# Side-chain swaps in a nanobody against a Speedy E5-like protein

The surface this nanobody covers is made of helical segments and their adjoining loops, with charged and hydrophobic side chains close together. It belongs to Speedy protein E5-like isoform X2, from Boreoeutheria, and the sequence used may represent a single domain. Every structure here, and every gain, loss or tie, is a computational estimate rather than a measurement.

Target sequence: MRGRKRRRSMDVKAAAQESSIPASSSTTSEAISELRSWKKRGQKRNIWTVNHVEGTKLRMNKRRRPSYRPEDQEAFYRLLEDPAIQSFLEADIFLKVSDKYLLSMVVEYFGRVGLPGHLYNRIHFFLALYIASDMEEDNPTSKRSIFQFLLGREHWPDLYKEFLKLKVEFFHAMGHRAWVTPELCEEIQAQNPHHWVWSRVRQCAP

Starting nanobody (VHH, 113 residues): EVQLVESGGGVVQPGGSLRLSCVASRIKVSRTKMAWYRQTPGNQRDWLATINVPGKISYADSVKGRFTVSRDNAKNTVYLQMNSLRPEDTALYYCRDRMLEYWGQGTLVTVSS

Folding the sequences together gives this model.
Amino acid sequence: MRGRKRRRSMDVKAAAQESSIPASSSTTSEAISELRSWKKRGQKRNIWTVNHVEGTKLRMNKRRRPSYRPEDQEAFYRLLEDPAIQSFLEADIFLKVSDKYLLSMVVEYFGRVGLPGHLYNRIHFFLALYIASDMEEDNPTSKRSIFQFLLGREHWPDLYKEFLKLKVEFFHAMGHRAWVTPELCEEIQAQNPHHWVWSRVRQCAP
Amino acid sequence: EVQLVESGGGVVQPGGSLRLSCVASRIKVSRTKMAWYRQTPGNQRDWLATINVPGKISYADSVKGRFTVSRDNAKNTVYLQMNSLRPEDTALYYCRDRMLEYWGQGTLVTVSS
């Protein structure tokens, strides 16, 4: 077998994420249901201190600190084996919304939210990834593929506002702290340096 | 509850300059990703520029070199300095909090001779 037919490597531009949104049809109904149930089960951590006029306890530090826990890492690696998440990662062939830095940010975001690790599901994963992409992307186009994949072609125009509402709630649960330094991302990767996920390096070659 | 108020729009001749301001309340512009957009009638809002939490700024190609973003954390304000204005820059200009999905009400800029 010559392997020339794999993934149309010949059509690099048309392999762009815009045209190859996977039809993960079996997960669309589940995604809609999960979006609604997540909002009811979400928990917030008060991880900030001092100068909180609305009851937040944020203390301004000169240095950012890791928030992720072993259970957040365990939840992240478990979710990487989720069939819908696997399909999404395969569909992002240029790694525009799921490179190793964006995925490292997901781990830290789980720690900032602070749910028990077993409660994280695929919806939390995509919400966190959307926030990470939003923080790192200047052009807003690429991150749309996240909710377009999750909600499917038929439903994303009707449901993306619900997704964005939950994204804002996730951001609130993170204590409004979405910035993650490259150094912290690299520390997260270094905890399991041989895992396949940390080989996802975004390529900028023409 | 969160409010973004744009100001500084007006009428200006081609080649002129304007400085837009976006004053935020109940959020900190230094802790979120702030962006400028513009809209002409019948069209989608076009992204112009973004300033991220550490202060890195990015521009759309259409305005790079002519527009400059800055942020004053003490005044909780983001600015858009617009130079070398052209008739095609005529639009309603918005600032946005990208993380909270929040928009200002917009300020009108008209570039005409």

Numbering runs sequentially along each chain, not by an antibody scheme. On the target, one helix supplies I131, D134 and M135 and leads into a loop bearing E137 and D138. Another helical stretch supplies L164, K167, V168 and F171, followed by a loop with G175, H176 and W179. Swaps always refer to the binder, and each variant is compared with the baseline, the best design up to that point.

## T32S and M99L

Predicted binding after T32S and M99L is stronger. In CDR3, M99 lies against the target's M135 and F171, and its backbone hydrogen-bonds to K167. L99 keeps all of this and also reaches I131 and D134. Position 32, in CDR1, has no lasting contact as either residue. Elsewhere, the binder's W47 leaves the target's P140, and its R98 loses a backbone hydrogen bond to K167.

Branched leucine may fill this largely hydrophobic patch better, but the swaps arrive together, so neither can take the credit alone. Both enter the baseline.

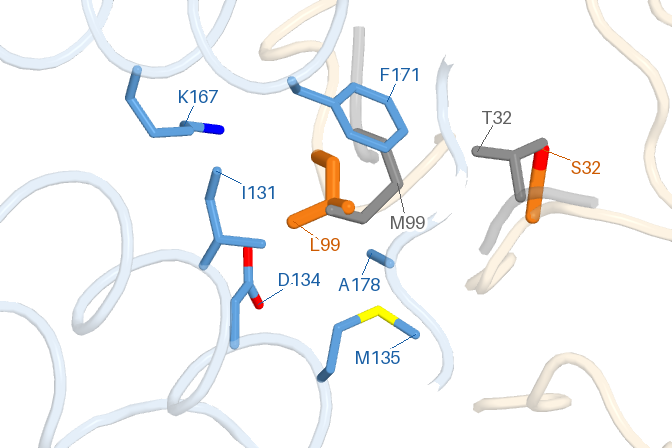
M99L and T32S, with old side chains in gray, new ones in orange and target residues, including I131, D134, M135 and F171, in blue. Dashes in these pictures mark polar contacts in a single prediction; the text follows the consensus of the predictions, so the two can differ.

## S58E

With S58E under evaluation, the model gives a looser binder than the baseline. The CDR2 serine touches the target's D138 and hydrogen-bonds to it. Glutamate gives up both interactions and sets a negative charge beside that aspartate, so repulsion is a plausible cause. The binder's K33 also loses its hydrogen bond to the backbone of target E137. S58 stays.

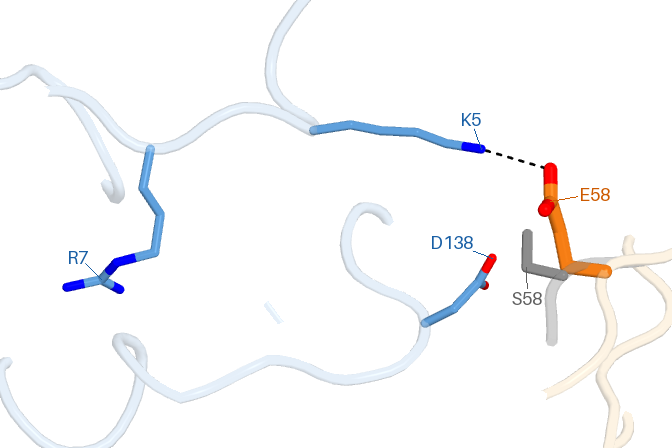
S58E with target residues K5, R7 and D138.

## R98I

The R98I variant, built from the baseline, is predicted to be the stronger binder. In CDR3, R98 forms a salt bridge with the target's D134, hydrogen-bonds to the backbone of E137 and D138, and rests on P140. I98 simply lies against D134, while its backbone hydrogen-bonds to K167 and the binder settles into a different position.

Trading so much polar bonding for a gain is surprising. Arginine is costly to strip of water and to hold still, so a compact side chain may allow a better seating. I98 joins the baseline.

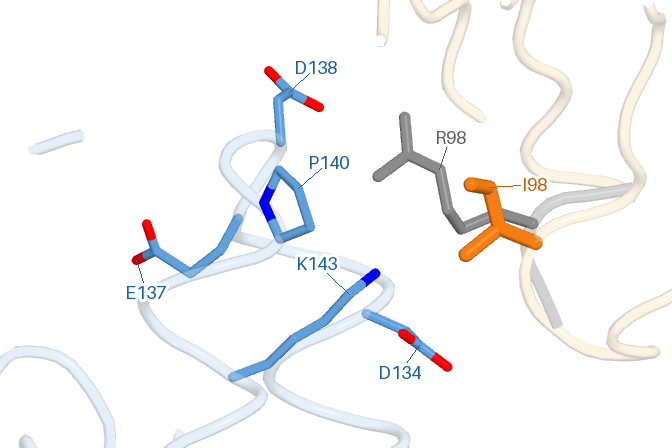
R98I with target residues D134, E137, D138, P140 and K143.

## R31L

Computed binding after R31L is about the same. Arginine and leucine at this CDR1 position both only graze the target's H176. The binder moves somewhat, but neither side chain appears to contribute much in this arrangement. The baseline keeps R31.

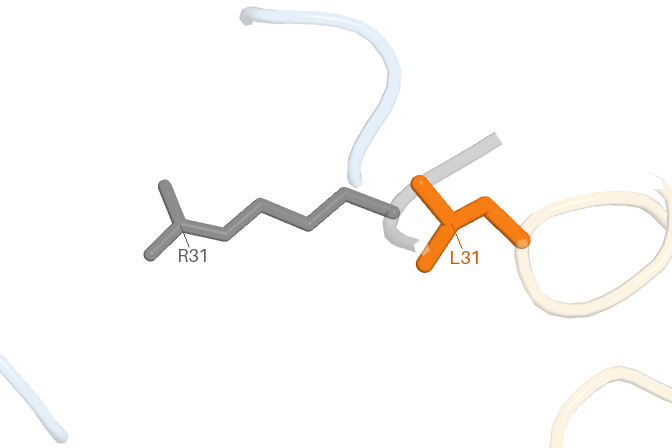
R31L, with no target residue near enough to be drawn.

## I98R and L99M

Evaluated together, I98R and L99M give a much looser predicted binder than the baseline. Both restore starting residues, and the binder repositions. M99 touches the same target residues as L99. R98 regains the salt bridge to D134, but sits near the target's positive K143 and lacks the backbone hydrogen bond to K167.

Repulsion from K143 may offset the salt bridge, although this variant cannot divide the loss between the swaps. Neither is kept.

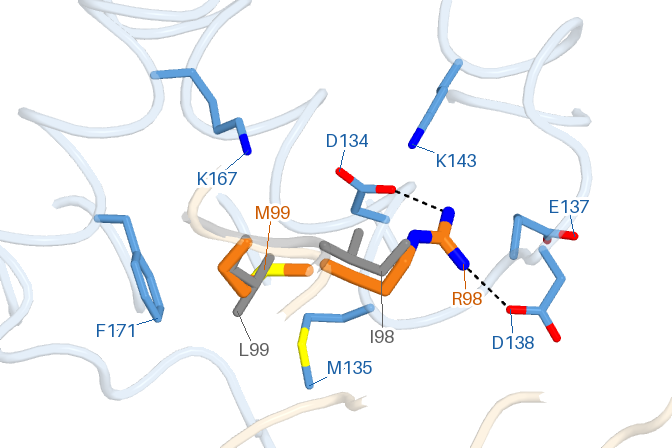
I98R and L99M with target residues including D134, M135, K143, K167 and F171.

## I98G

The I98G variant is by far the weaker binder in the model. Glycine keeps the backbone hydrogen bond to the target's K167 but has no side chain to lay against D134. The binder shifts, and its K33 loses a hydrogen bond to the backbone of target M135. Removing arginine's charge is evidently not enough: the position seems to need some bulk, and glycine may also make CDR3 too flexible. I98 stays.

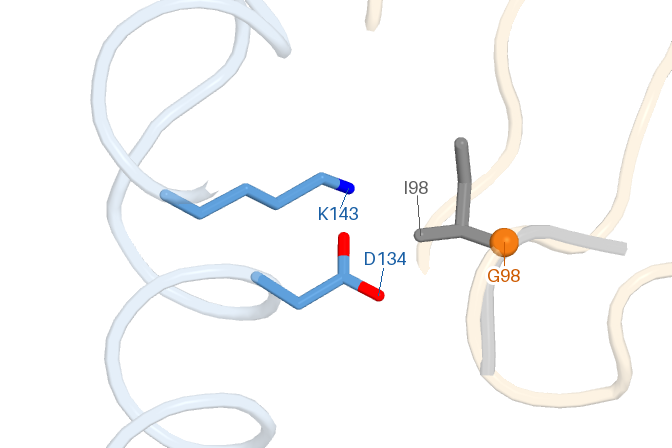
I98G with target residues D134 and K143.

## I98L

Predicted binding after I98L is weaker. Leucine also preserves the backbone bond to the target's K167 and loses the contact with D134. In the altered pose, the binder's K33 no longer forms its salt bridge with target D138.

Leucine matches isoleucine in size and is similarly hydrophobic, which points to shape. Isoleucine branches right next to the backbone, and that may both reach D134 and steady the loop. The swap is dropped.

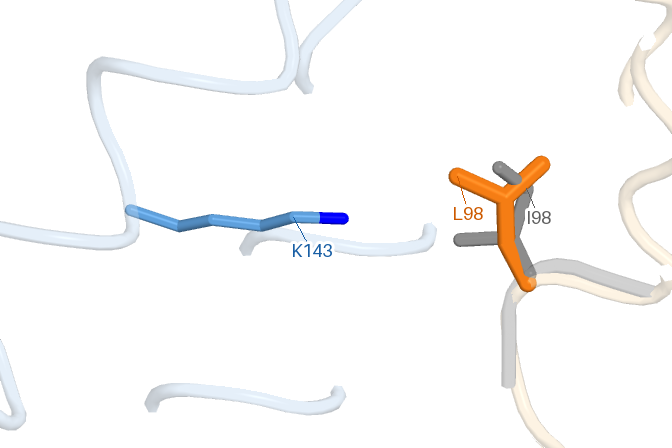
I98L near target K143, with the old binder superimposed on the new pose.

## K33R and P54L

The pair K33R and P54L yields a binder expected to be far looser than the baseline. In CDR1, K33 hydrogen-bonds to the target backbone at D134, M135 and E137, lies along D134 and M135, and forms a salt bridge with D138. R33 reproduces all of these. In CDR2, P54 rests against the target's W179, whereas L54 finds no lasting partner. The binder moves, and its W47 picks up target P140.

Proline rings often sit well against aromatic faces, so the lost W179 contact is a reasonable suspect, but a cost from the larger arginine cannot be excluded. Both swaps are discarded.

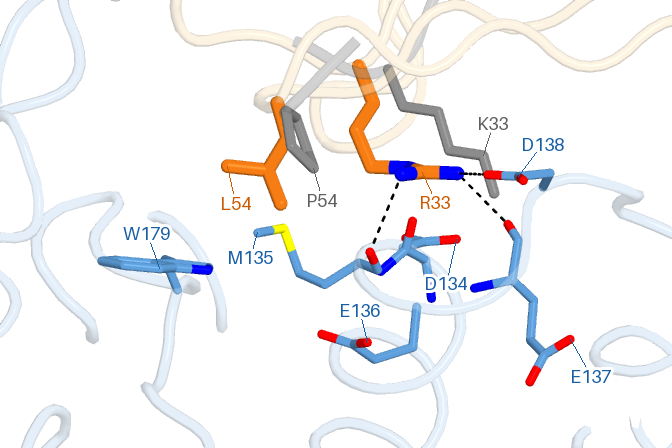
K33R and P54L with target residues including D134, M135, E137, D138 and W179.

## K33L

Built from the baseline, the K33L variant is computed to be the weaker binder. Leucine retains only contact with the target's D134, with no hydrogen bonds or salt bridge. W47 again meets target P140 as the binder resettles, but this does not make up the difference. Backbone carbonyls at the end of a helix, next to an aspartate, naturally suit a positive hydrogen-bond donor, which leucine cannot supply. K33 stays.

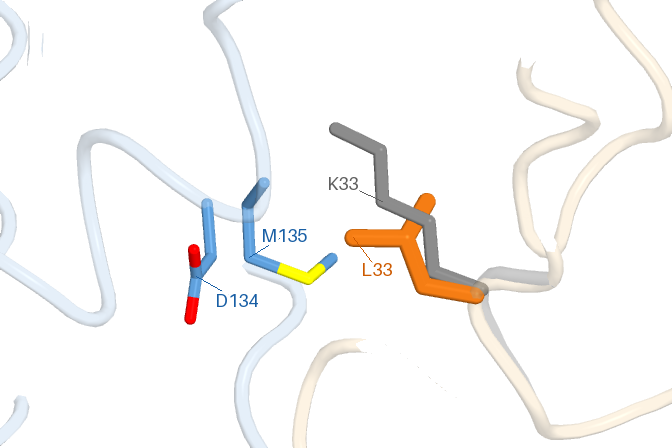
K33L with target residues D134 and M135, the old binder overlaid on the new pose.

## S58Y and L99Y

Modelled binding after S58Y and L99Y is much weaker. Y58 touches the target's D138 but lacks serine's hydrogen bond. Y99 keeps leucine's contacts with D134, M135 and F171 and its backbone bond to K167, though the binder is displaced. The lost hydrogen bond, crowding by either ring, or both could be responsible. Neither swap is carried forward.

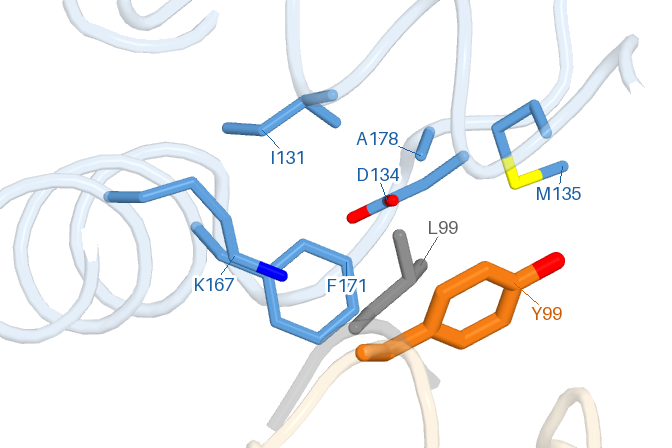
L99Y with target residues including I131, D134, M135, K167 and F171.

## E101Y

When E101Y is evaluated, the predicted result is a far looser binder. In CDR3, E101 forms a salt bridge with the target's K167 and lies against L164, K167 and V168, although it is also near the negative D134. Tyrosine still touches L164 and K167 but loses V168 and the salt bridge. As the binder shifts, its L99 gains target I131 and its I98 loses the backbone bond to K167.

Pairing with K167 appears to be worth more than relief from repulsion by D134. E101 stays.

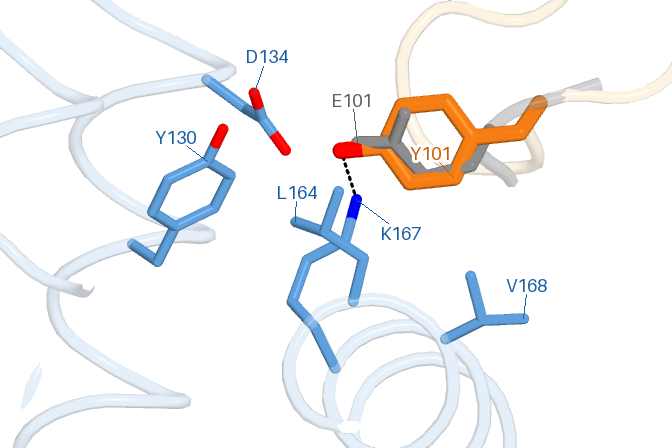
E101Y with target residues Y130, D134, L164, K167 and V168.

## V53P

The V53P variant is predicted to be neither clearly stronger nor weaker than the baseline. The CDR2 valine touches the target's W179, and proline, in an adjusted pose, touches both W179 and M135. Either small nonpolar side chain seems to serve here, and the added contact brings no evident gain. V53 is retained.

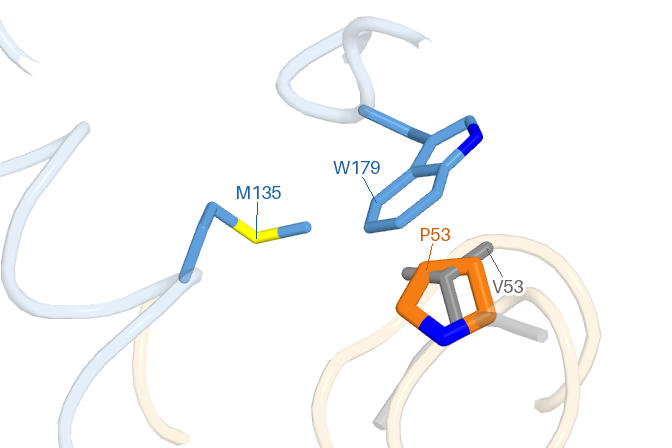
V53P with target residues M135 and W179.

## L99Q

Binding after L99Q is expected to be weaker. Glutamine keeps the target's M135 and F171 and the backbone bond to K167, but loses D134 as the binder moves. Its polar amide sits against nonpolar side chains with no hydrogen bond of its own to the target, which probably costs more than burying leucine. L99 stays.

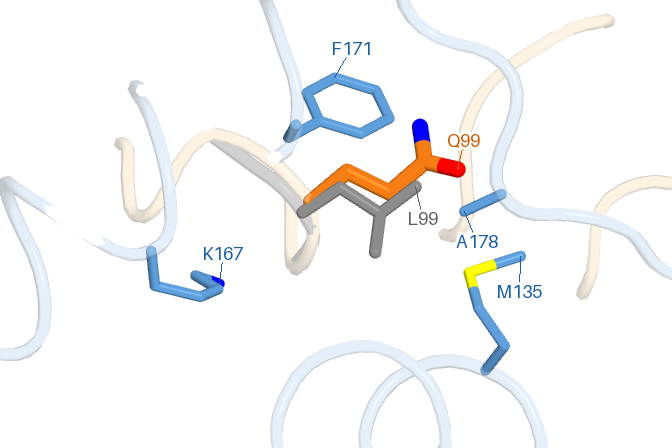
L99Q with target residues M135, K167, F171 and A178, the old binder superimposed on the new pose.

## K33N

Evaluation of K33N gives a looser modelled binder than the baseline. Asparagine still hydrogen-bonds to the target backbone at D134 and M135 and touches M135, in a shifted pose. Being short and neutral, it loses the bond to E137, the packing along D134 and the salt bridge with D138. Hydrogen bonding alone seems not to replace lysine's reach and charge, and the swap is dropped.

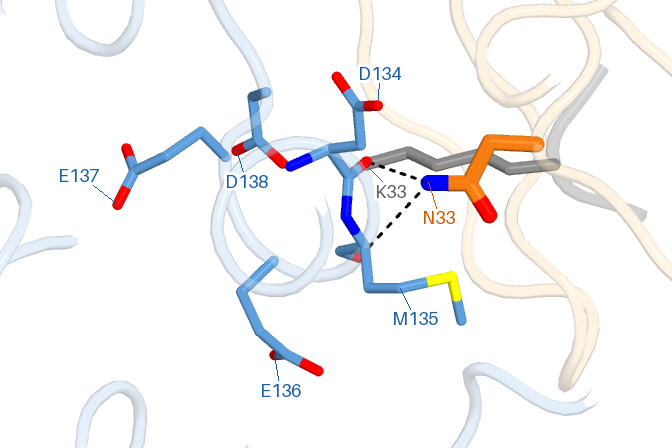
K33N with target residues D134, M135, E136, E137 and D138.

## K33M

The K33M variant is, by prediction, much the weaker binder. Methionine approximates lysine's length and still lies along the target's D134 and M135, but the hydrogen bonds and salt bridge disappear and the binder moves. This again suggests that lysine's charged tip matters. The contacts do not explain why methionine fares worse than leucine. K33 stays.

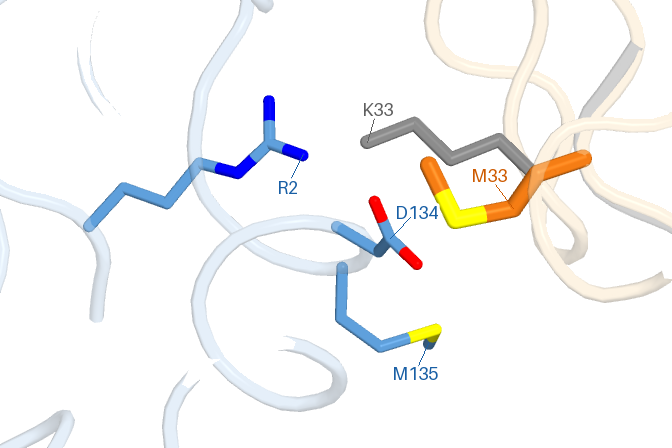
K33M with target residues R2, D134 and M135, the old binder overlaid on the new pose.

## V29I

Computed binding after V29I is stronger. Neither residue at this CDR1 position holds a contact with the target. However, the binder reseats and gains hydrogen bonds to the target backbone, from R31 to G175 and from N52 in CDR2 to M135. The extra carbon may act indirectly, adjusting how CDR1 sits and bringing other side chains into reach. I29 joins the baseline.

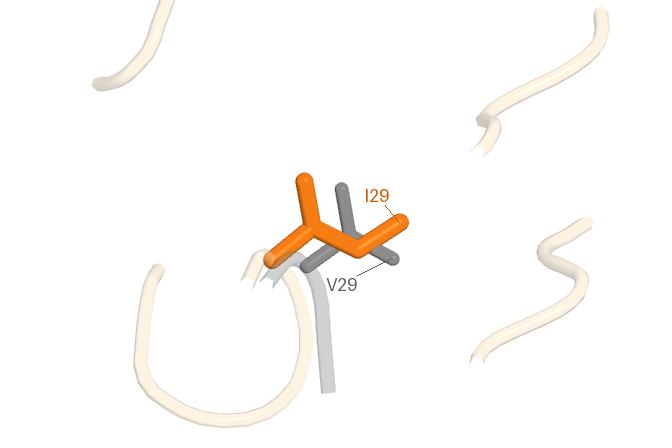
V29I, with the old binder superimposed on the new pose and no target residue near enough to be drawn.

## I98R and L99M with I29 in place

Evaluated on the updated baseline, I98R and L99M make a far looser predicted binder. R98 forms the salt bridge with the target's D134 and hydrogen-bonds to the backbone of E137, but is again close to K143. M99 keeps M135 and F171 while losing D134, and the binder's N52 loses its bond to target M135.

This time R98 retains the backbone bond to K167, so losing that bond cannot be the general reason this pair does poorly. The swaps remain unseparated, and both are discarded.

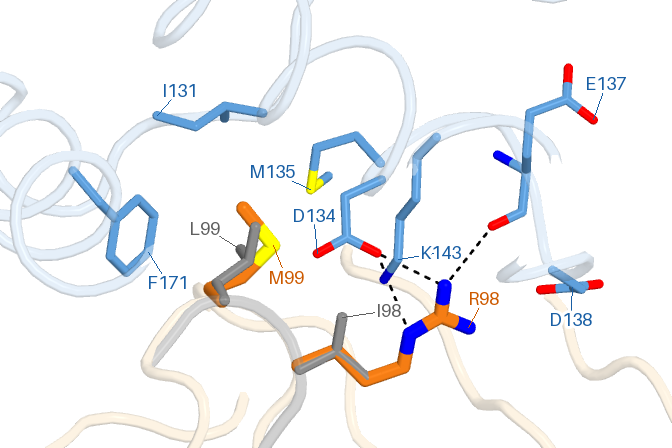
I98R and L99M with target residues including D134, M135, E137, K143 and F171.

## E101Y with I29 in place

Made from the updated baseline, the E101Y variant is predicted to be far weaker. Tyrosine now touches only the target's L164, giving up V168 and all contact with K167. The salt bridge is lost in both backgrounds, which supports the inference that this position needs its negative charge. E101 stays.

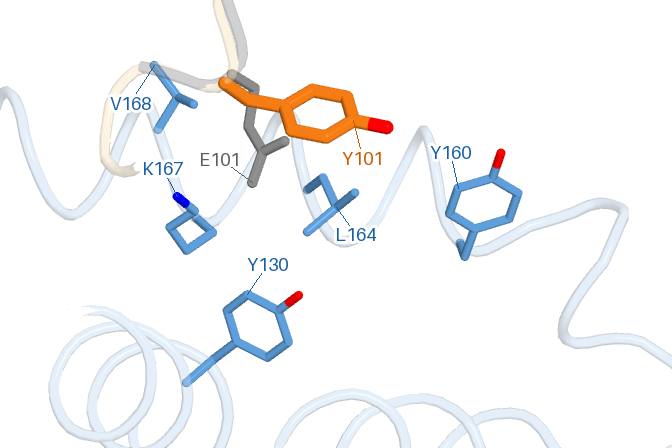
E101Y with target residues Y130, Y160, L164, K167 and V168.

## The resulting design

The best design overall carries V29I, T32S, R98I and M99L. It is predicted to bind far more strongly than the starting nanobody, and its interface is modelled with confidence.

Final sequence: EVQLVESGGGVVQPGGSLRLSCVASRIKISRSKMAWYRQTPGNQRDWLATINVPGKISYADSVKGRFTVSRDNAKNTVYLQMNSLRPEDTALYYCRDILLEYWGQGTLVTVSS

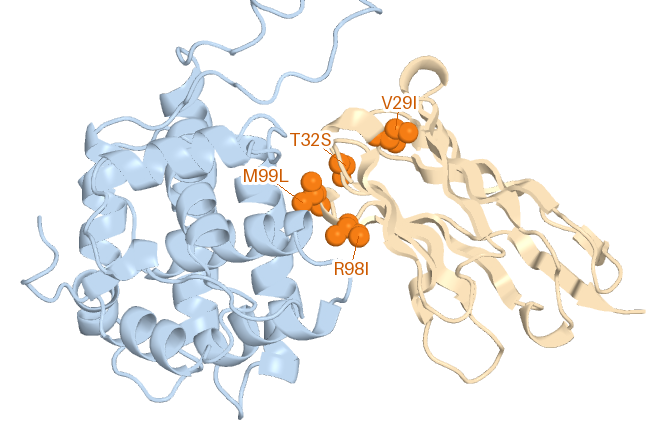
The whole final complex, with the target in pale blue, the binder in pale orange and side chains that differ from the start as orange spheres.

## What this target wants

The predictions favor a nonpolar CDR3 core with well-placed charges around it. Binder position 98 does best with isoleucine against the target's D134, ahead of arginine, leucine or glycine. Position 99 favors leucine over glutamine beside target M135 and F171, which the binder's L100 also touches. Methionine and tyrosine at 99 appear only in designs that fare worse, though neither swap is tested alone.

The favored charges are the binder's K33, reaching the target backbone at D134 and E137 and the side chain of D138, and its E101, paired with target K167. Neutral replacements tried at either position lower predicted binding. Position 58 favors a small hydrogen-bond donor for target D138, and a negative charge there is best avoided.

Against target W179, the models accept valine or proline at binder position 53, and proline is the safer choice at 54. They also favor isoleucine at 29, apparently for how it positions other residues. Throughout, an added contact or salt bridge is no guarantee of a predicted gain, so each swap is best judged by its effect on the whole interface.